# Tuning a minibinder against a PadR regulator

The target is a bacterial transcription regulator PadR N-terminal domain-containing protein.

Target sequence: MNDSAISRDLIRGHIDTIILRVLLEGDNYGYEIMKSISSISQGRYELKEPSLYTSLKRLEAQGLIESYWGEDRSLGGRRKYYHVTPAGVEVYKANLAAWKLSREIIDVLIEKQEGFPS

Starting binder: SPEVAALEARLKAAYKDKNMDRATKEAEYRKIYLELKALLKKYEAQGDEASADETFNVLELLIDYFAPPFLQ

Predicted structure:
């Protein structure tokens, strides 16, 4: 059942942080990163392949992750794995803290208070 | 998987075809992309992890290496 699709606008700014979080559990490759995101969200968010690789390229360009070639696959080539760097760990921590603060502020600004006496 | 191998061959043939114009290549890539996505969903539903992984490898080649505009 399509229980709730998270707004693309609400999640777009967090995709890099989500990928870093997945890779903090251990080095991994694109397909498994996507499956982990689906699993963690209980199927409520499915990161699509183009968005995944756009984010991976950005994270690598920023020095937050590194790629390397691993075991062979059916294509006759090696599988590309990703590793979070020390800089990536620090960015993840900063982004998590910023998200926690932002969540509290946004809740207050958006949510109409029930029964506001004056 | 014979279905994945056929799509990979189609993809590589379109990539190597010097006589195929850019719009025709993109249309072919789009068709292959949709077929790969359908196969991926099929293999995942069947629990066939090996075929799903093989299918995703071809998707990765298309998206990351060939990088057609409609996937950017």
């Amino acid at each position: 059942m399509n229980d709730s699709a998270i707004s693309r606008d609400l999640i777009r700014g967090h995709i890099d942080t989500i990928i870093l979080r997945v890779l903090l559990e251990g080095d991994n490759y694109g397909y498994e990163i996507m499956k982990s995101i689906s699993s963690i969200s209980q199927g409520r968010y499915e990161l699509k392949e183009p968005s995944l690789y756009t984010s991976l390229k950005r994270l690598e360009a920023q020095g937050l992750i590194e790629s390397y070639w691993g075991e062979d696959r059916s294509l006759g080539g090696r599988r590309k794995y990703y590793h979070v760097t020390p800089a990536g760990v620090e960015v993840y921590k900063a982004n998590l803290a910023a998200w926690k603060l932002s969540r509290e502020i946004i809740d207050v600004l958006i949510e109409k208070q029930e029964g506001f006496p004056s | 998987s014979p279905e994945v191998a056929a799509l990979e061959a189609r993809l590589k043939a379109a990539y190597k075809d010097k006589n195929m114009d850019r719009a025709t290549k993109e249309a072919e890539y789009r068709k292959i992309y949709l077929e790969l996505k359908a196969l991926l969903k099929k293999y995942e539903a069947q629990g066939d992890e090996a075929s799903a992984d093989e299918t995703f490898n071809v998707l990765e080649l298309l998206i990351d290496y060939f990088a057609p505009p409609f996937l950017q």

Every structure and binding outcome here comes from prediction, with nothing measured in the lab.

## 1. E26D+K37S+D53V+E54Q

Problem: In the starting binder, our first reference, K37 and D53 form salt bridges with target E49 and R79 respectively, while E26 and E54 make no steady contact. What does E26D+K37S+D53V+E54Q do?

Solution: It is predicted to weaken binding. No reliable pose emerges, but losing the charge pairs is a plausible cause.

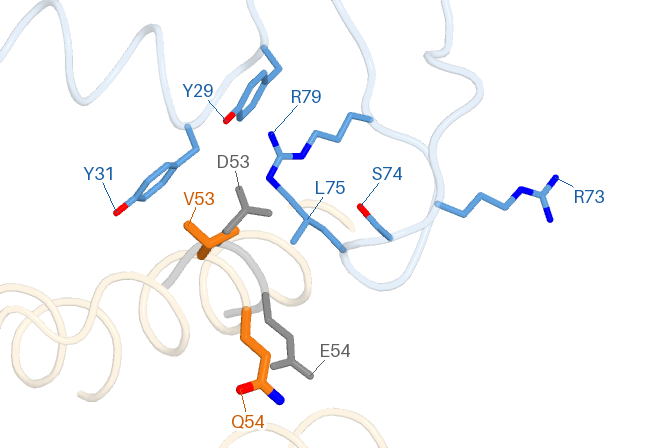
D53V and E54Q near target Y31, R73 and R79, with old side chains gray, new ones orange and target residues blue. Here and below, any dashes link polar atoms that lie close in one sampled model; the description keeps to bonds found in a majority of the models.

## 2. E44D+D53F+E60R+D64N

Problem: Binder E44 and E60 hydrogen-bond to target Y31 and Y53 respectively. D53 pairs with target R79, and D64 with target K57 and K80. How does E44D+D53F+E60R+D64N fare?

Solution: This mutant is a poorer predicted binder, and its placement is uncertain. Removing acids and adding an arginine probably suits this positively charged surface badly.

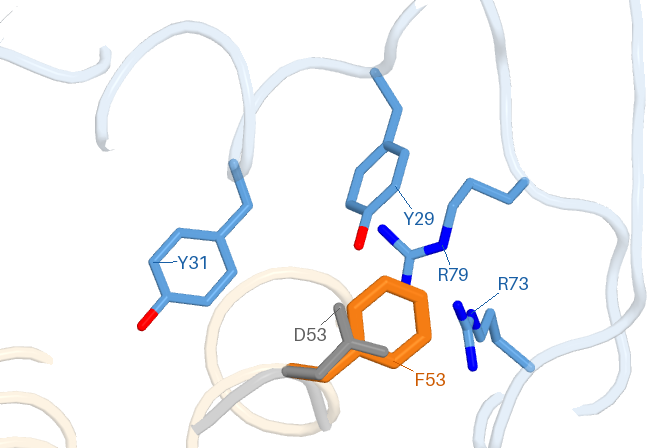
D53F overlaid on the reference pose, beside target Y29, Y31, R73 and R79.

## 3. R10K+A52V+F56K+D64T

Problem: Binder F56 nestles among target G30, Y31, M34, E49 and Y53. A52 touches target Y31, D64 pairs with the target lysines, and R10 has no steady partner. What follows from R10K+A52V+F56K+D64T?

Solution: Predicted binding weakens sharply, with no dependable pose. F56K is the main suspect, since it puts a charge where an aromatic ring was packed.

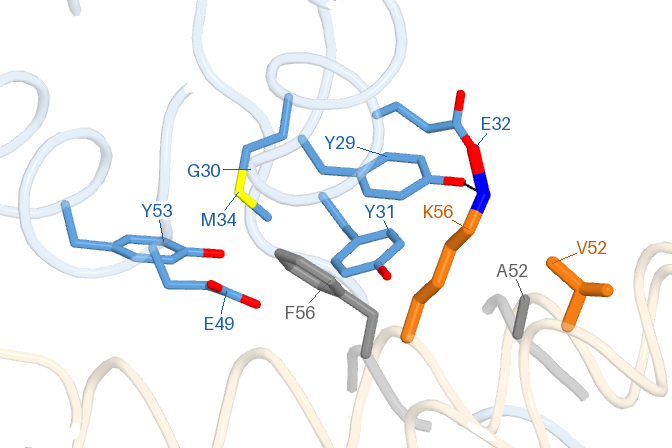
F56K and A52V with target Y31, M34, E49 and Y53.

## 4. A52L+E54L

Problem: A52L+E54L places leucines on binder helix 3, where A52 rests against target Y31 and E54 has no lasting contact. How does the prediction respond?

Solution: The mutant is a much poorer predicted binder and cannot be placed confidently. Leucine may be too large for the space beside target Y31, though E54L could contribute.

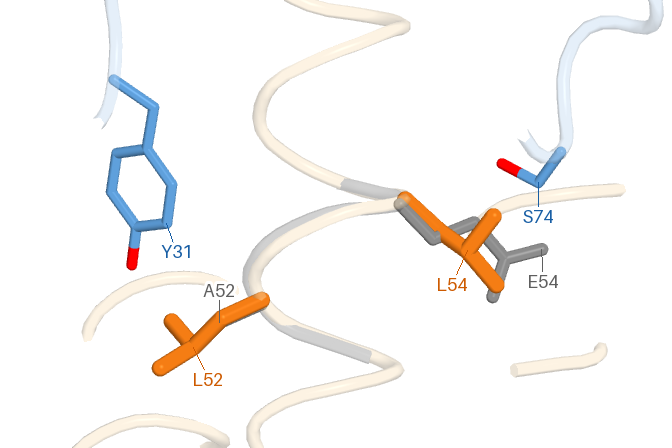
A52L and E54L overlaid on the reference pose, near target Y31 and S74.

## 5. E8S+L40Q+E54Q

Problem: Of the binder residues changed in E8S+L40Q+E54Q, only L40 on helix 2 has a steady contact, with target Y31. What is the effect?

Solution: The substitutions are predicted to weaken binding. The pose is unresolved, but polar glutamine may be a poor replacement for leucine against an aromatic ring.

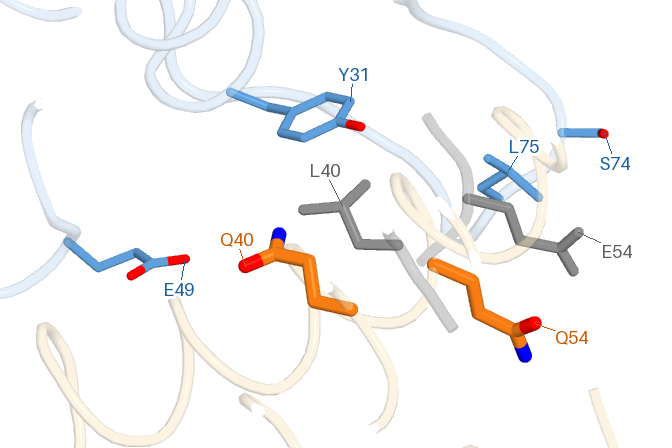
L40Q and E54Q with target Y31, E49, S74 and L75.

## 6. D53E+L59G+I63A

Problem: On binder helix 3, D53 pairs with target R79, L59 grazes target E49, and I63 lies against target E49 and Y53. What happens when D53E+L59G+I63A lengthens the acid and trims the other two?

Solution: The result is a much better predicted binder and becomes the reference. The pose shifts, with E53 keeping its salt bridge while also touching target Y31 and G76. A63 sits against target Y53, which G59 just brushes.

Elsewhere, binder E49 hydrogen-bonds to target Y31, and the E54 backbone to that of target G76. Binder L40 moves from target Y31 to target E49, and K37 loses its salt bridge. Smaller side chains may let the helix settle while glutamate adds reach, but no substitution is tested alone.

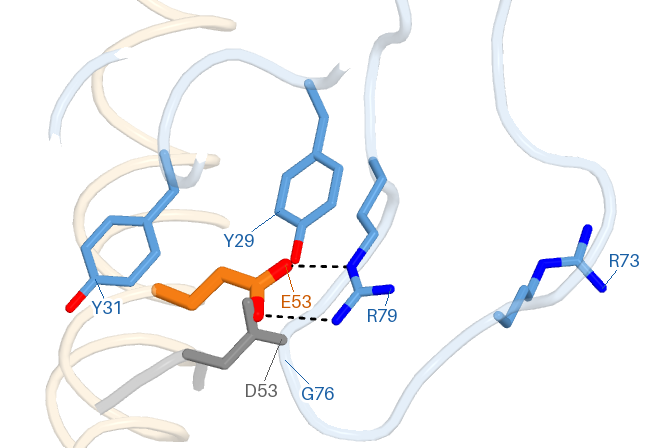
D53E among target Y31, R73, G76 and R79.

## 7. E54Q+L61F+Y65E+F66A

Problem: Binder E54 has that backbone hydrogen bond to target G76, while L61, Y65 and F66, further along helix 3, have no steady partners. Does E54Q+L61F+Y65E+F66A matter?

Solution: It is predicted to strengthen binding and is carried forward. Q54 only skims target L75 and G76, and the other new residues make no steady contact. The binder's A63 backbone gains a hydrogen bond to target K57 and L71 meets target P50, while N57 and E60 lose some contacts. These mixed changes do not clearly explain the gain.

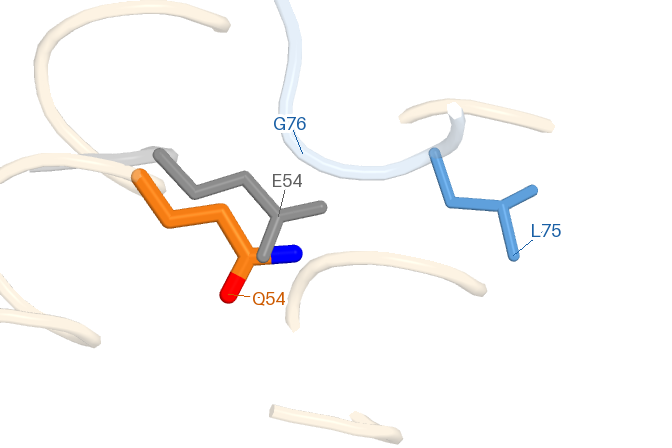
E54Q beside target L75 and G76.

## 8. E8S+F56D+D64G

Problem: Binder F56 fills the site lined by target Y31, M34, E49, L52 and Y53. D64 pairs with target K80, and E8 has no steady contact. What does E8S+F56D+D64G bring?

Solution: Predicted binding is far weaker, and no trustworthy pose is found. Aspartate probably gives up the ring's packing while facing the like charge of target E49, and glycine cannot keep the salt bridge.

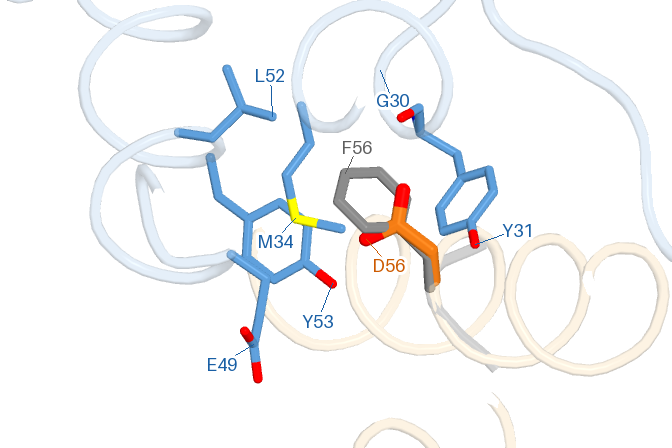
F56D overlaid on the reference pose, among target Y31, M34, E49 and Y53.

## 9. E8M+E49V+E53Y+Q54T

Problem: Binder E49 hydrogen-bonds to target Y31, E53 pairs with target R79, Q54 skims the target loop, and E8 is unengaged. How does E8M+E49V+E53Y+Q54T compare?

Solution: It is a much poorer predicted binder. Y53 on the binder still touches target Y29, Y31 and R79 but forms no salt bridge. V49 loses the hydrogen bond, although binder E44 picks one up with target Y31. Packing alone seems unable to replace the acids.

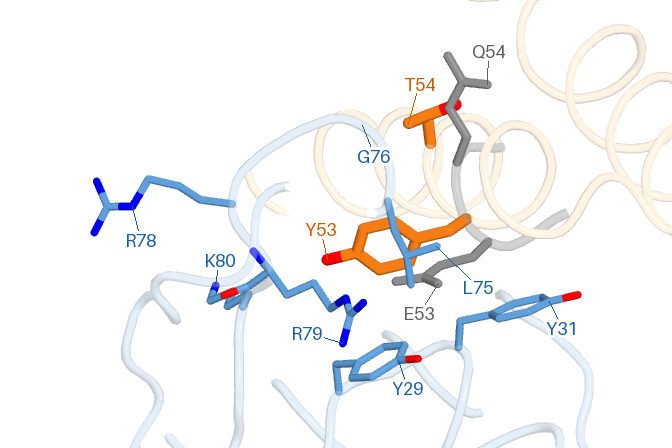
E53Y and Q54T with target Y29, Y31, G76 and R79.

## 10. F56Y+E60S+A67L

Problem: Binder F56 occupies its pocket, E60 leans on target Y53 and hydrogen-bonds to target Y82, and A67 grazes target K57. What comes of F56Y+E60S+A67L?

Solution: This combination is predicted to weaken binding greatly. Y56 loses touch with target M34 and Y53, S60 no longer reaches target Y82, and L67 finds no partner. New contacts with target R73 and G77 do not compensate. The added hydroxyl may fit the pocket poorly, and serine is probably too short.

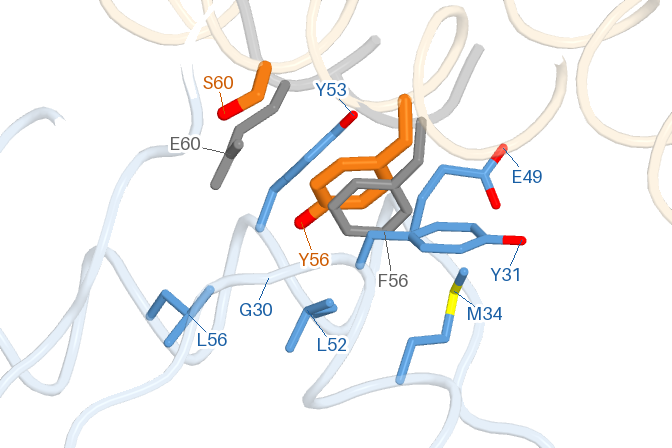
F56Y and E60S with target Y31, M34, L52 and Y53.

## 11. K37D+A52T+F56K+A63G

Problem: Binder A52 and A63 rest on target Y31 and Y53 respectively, flanking F56 in its pocket, while K37 hardly reaches target E49. Where does K37D+A52T+F56K+A63G lead?

Solution: It gives a far poorer predicted binder with no settled pose. As in mutant 3, losing the phenyl ring is the likeliest cause, though other substitutions again accompany it.

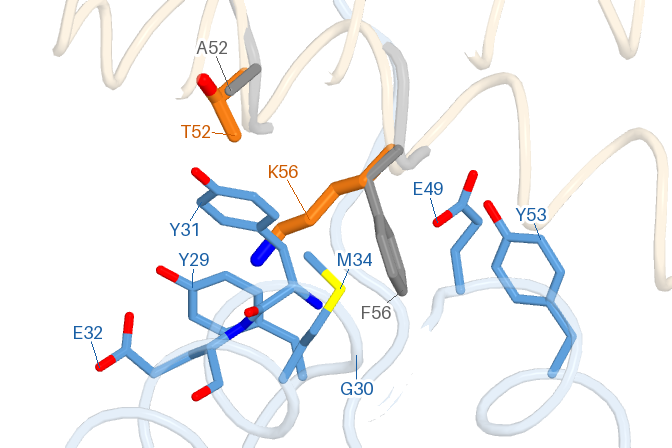
F56K and A52T overlaid on the reference pose, near target Y31, M34 and Y53.

## 12. K37S+D64T

Problem: Binder K37 only brushes target E49, whereas D64 forms a salt bridge with target K80. What if K37S+D64T makes both neutral?

Solution: The mutant is a better predicted binder and takes over as the reference. T64 hydrogen-bonds to target K80, and S37 remains marginal. Binder E53 adds a salt bridge to target R73, while E8 and Q54 hydrogen-bond to the backbone of target G77 and L75 respectively. Contacts with target Y29 and P50 fade.

A closer grip on the target loop may explain the gain. Both substitutions appeared in poorer predicted binders earlier, so a group's outcome need not apply to each member.

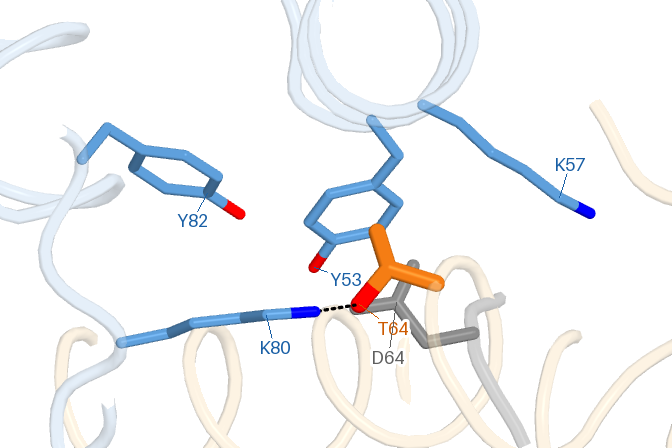
D64T near target Y53, K57, K80 and Y82.

## 13. R22E+Y33F

Problem: On binder helix 2, Y33 lies against target Y53 and R22 has no steady contact. What does R22E+Y33F change?

Solution: Predicted binding is about the same, so the reference stays. F33 touches target P50 as well as Y53, E22 remains unengaged, and binder E8 loses its hydrogen bond. The hydroxyl at position 33 appears dispensable.

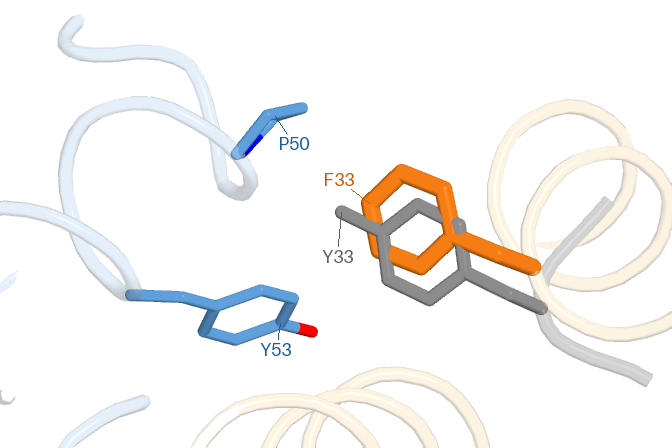
Y33F beside target P50 and Y53.

## 14. F56Y+G59Q

Problem: Binder F56 sits in its pocket with a backbone hydrogen bond to target Y53, which G59 only grazes. How does F56Y+G59Q do?

Solution: It is predicted to weaken binding substantially. Y56 keeps the pocket contacts and Q59 hydrogen-bonds to target Y53. However, the backbone bond at 56 disappears, as does the bond from Q54 to target L75, and binder E44 approaches the like charge of target E49. Added bulk at either position may nudge the binder out of its fit.

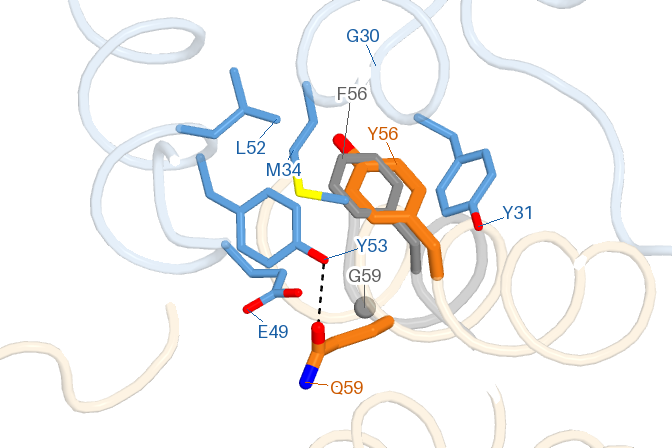
F56Y and G59Q with target Y31, M34, E49 and Y53.

## 15. E8L+A52G+G59P

Problem: Binder E8 hydrogen-bonds to the backbone of target G77, A52 touches target Y31, and G59 lies near target Y53. What is predicted for E8L+A52G+G59P?

Solution: A much poorer predicted binder results, without a reliable pose. Proline and an extra glycine probably destabilize helix 3, and leucine's side chain cannot hydrogen-bond.

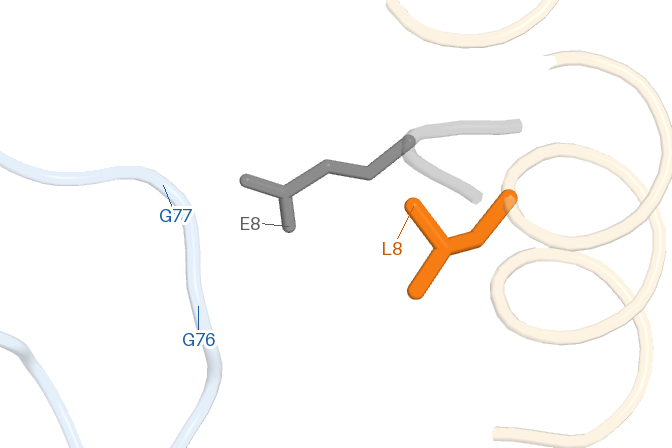
E8L overlaid on the reference pose, beside target G76 and G77.

## 16. E49Y+E53M+A63W

Problem: Binder E49 engages target Y31 and K35, E53 pairs with target R73 and R79, and A63 sits against target Y53. How does E49Y+E53M+A63W fare?

Solution: Predicted binding falls steeply, and the binder's position is uncertain. Lost salt bridges are a likely reason, and tryptophan may crowd target Y53.

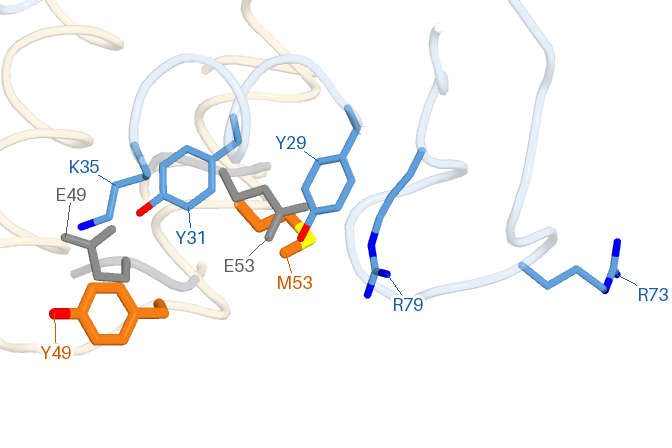
E53M and E49Y with target Y31, K35, R73 and R79.

## 17. Q54R+N57A

Problem: Binder Q54 and N57 hydrogen-bond to the backbone of target L75 and G77 respectively. What happens with Q54R+N57A?

Solution: The pair is predicted to weaken binding markedly. R54 merely rests on target G76, and A57 has no steady contact. Binder E8 and F61 also lose their contacts with target G77 and W69. The amides probably help hold this loop, and the target's nearby arginines may disfavor another positive charge.

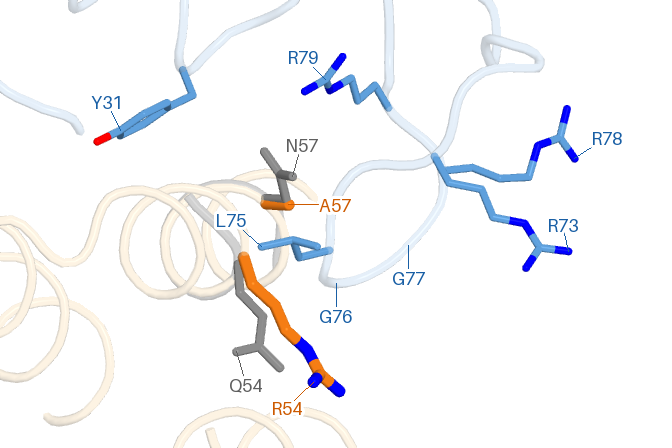
N57A and Q54R along target L75, G76, G77 and R78.

## What this target wants

The best design is mutant 12, a far better predicted binder than the start, with a confidently modelled interface. It carries K37S+D53E+E54Q+L59G+L61F+I63A+D64T+Y65E+F66A.

Final sequence: SPEVAALEARLKAAYKDKNMDRATKEAEYRKIYLELSALLKKYEAQGDEASAEQTFNVGEFLATEAAPPFLQ

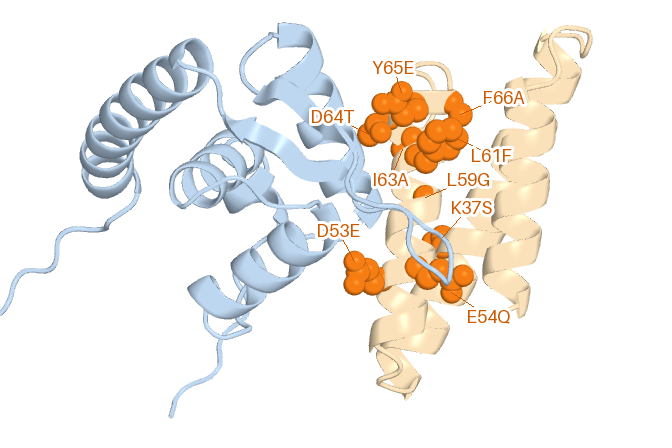
The final complex, with the target pale blue, the binder pale orange and side chains that differ from the start as orange spheres.

The predictions favor an interface built on binder helix 3, with phenylalanine at 56 packed among target Y31, M34, L52 and Y53. Small residues surround it: A52 against target Y31, and G59 and A63 by target Y53. From helix 2, an aromatic ring at 33 and leucine at 40 add packing.

Around this core, they favor binder glutamates at 49 for target Y31 and K35, at 53 for target R73 and R79, and at 60 for target Y82. Amides at 54 and 57 suit the backbone of the target loop. Binder T64 and E65 meet target K80, and F61 and E65 lie against target W69 in the final model.

The predictions disfavor replacing F56, even with tyrosine, removing the acids at 49, 53 or 60, adding bulk at 52, 59 or 63, and putting proline in helix 3. Because every mutant combines substitutions, each of these preferences remains an inference.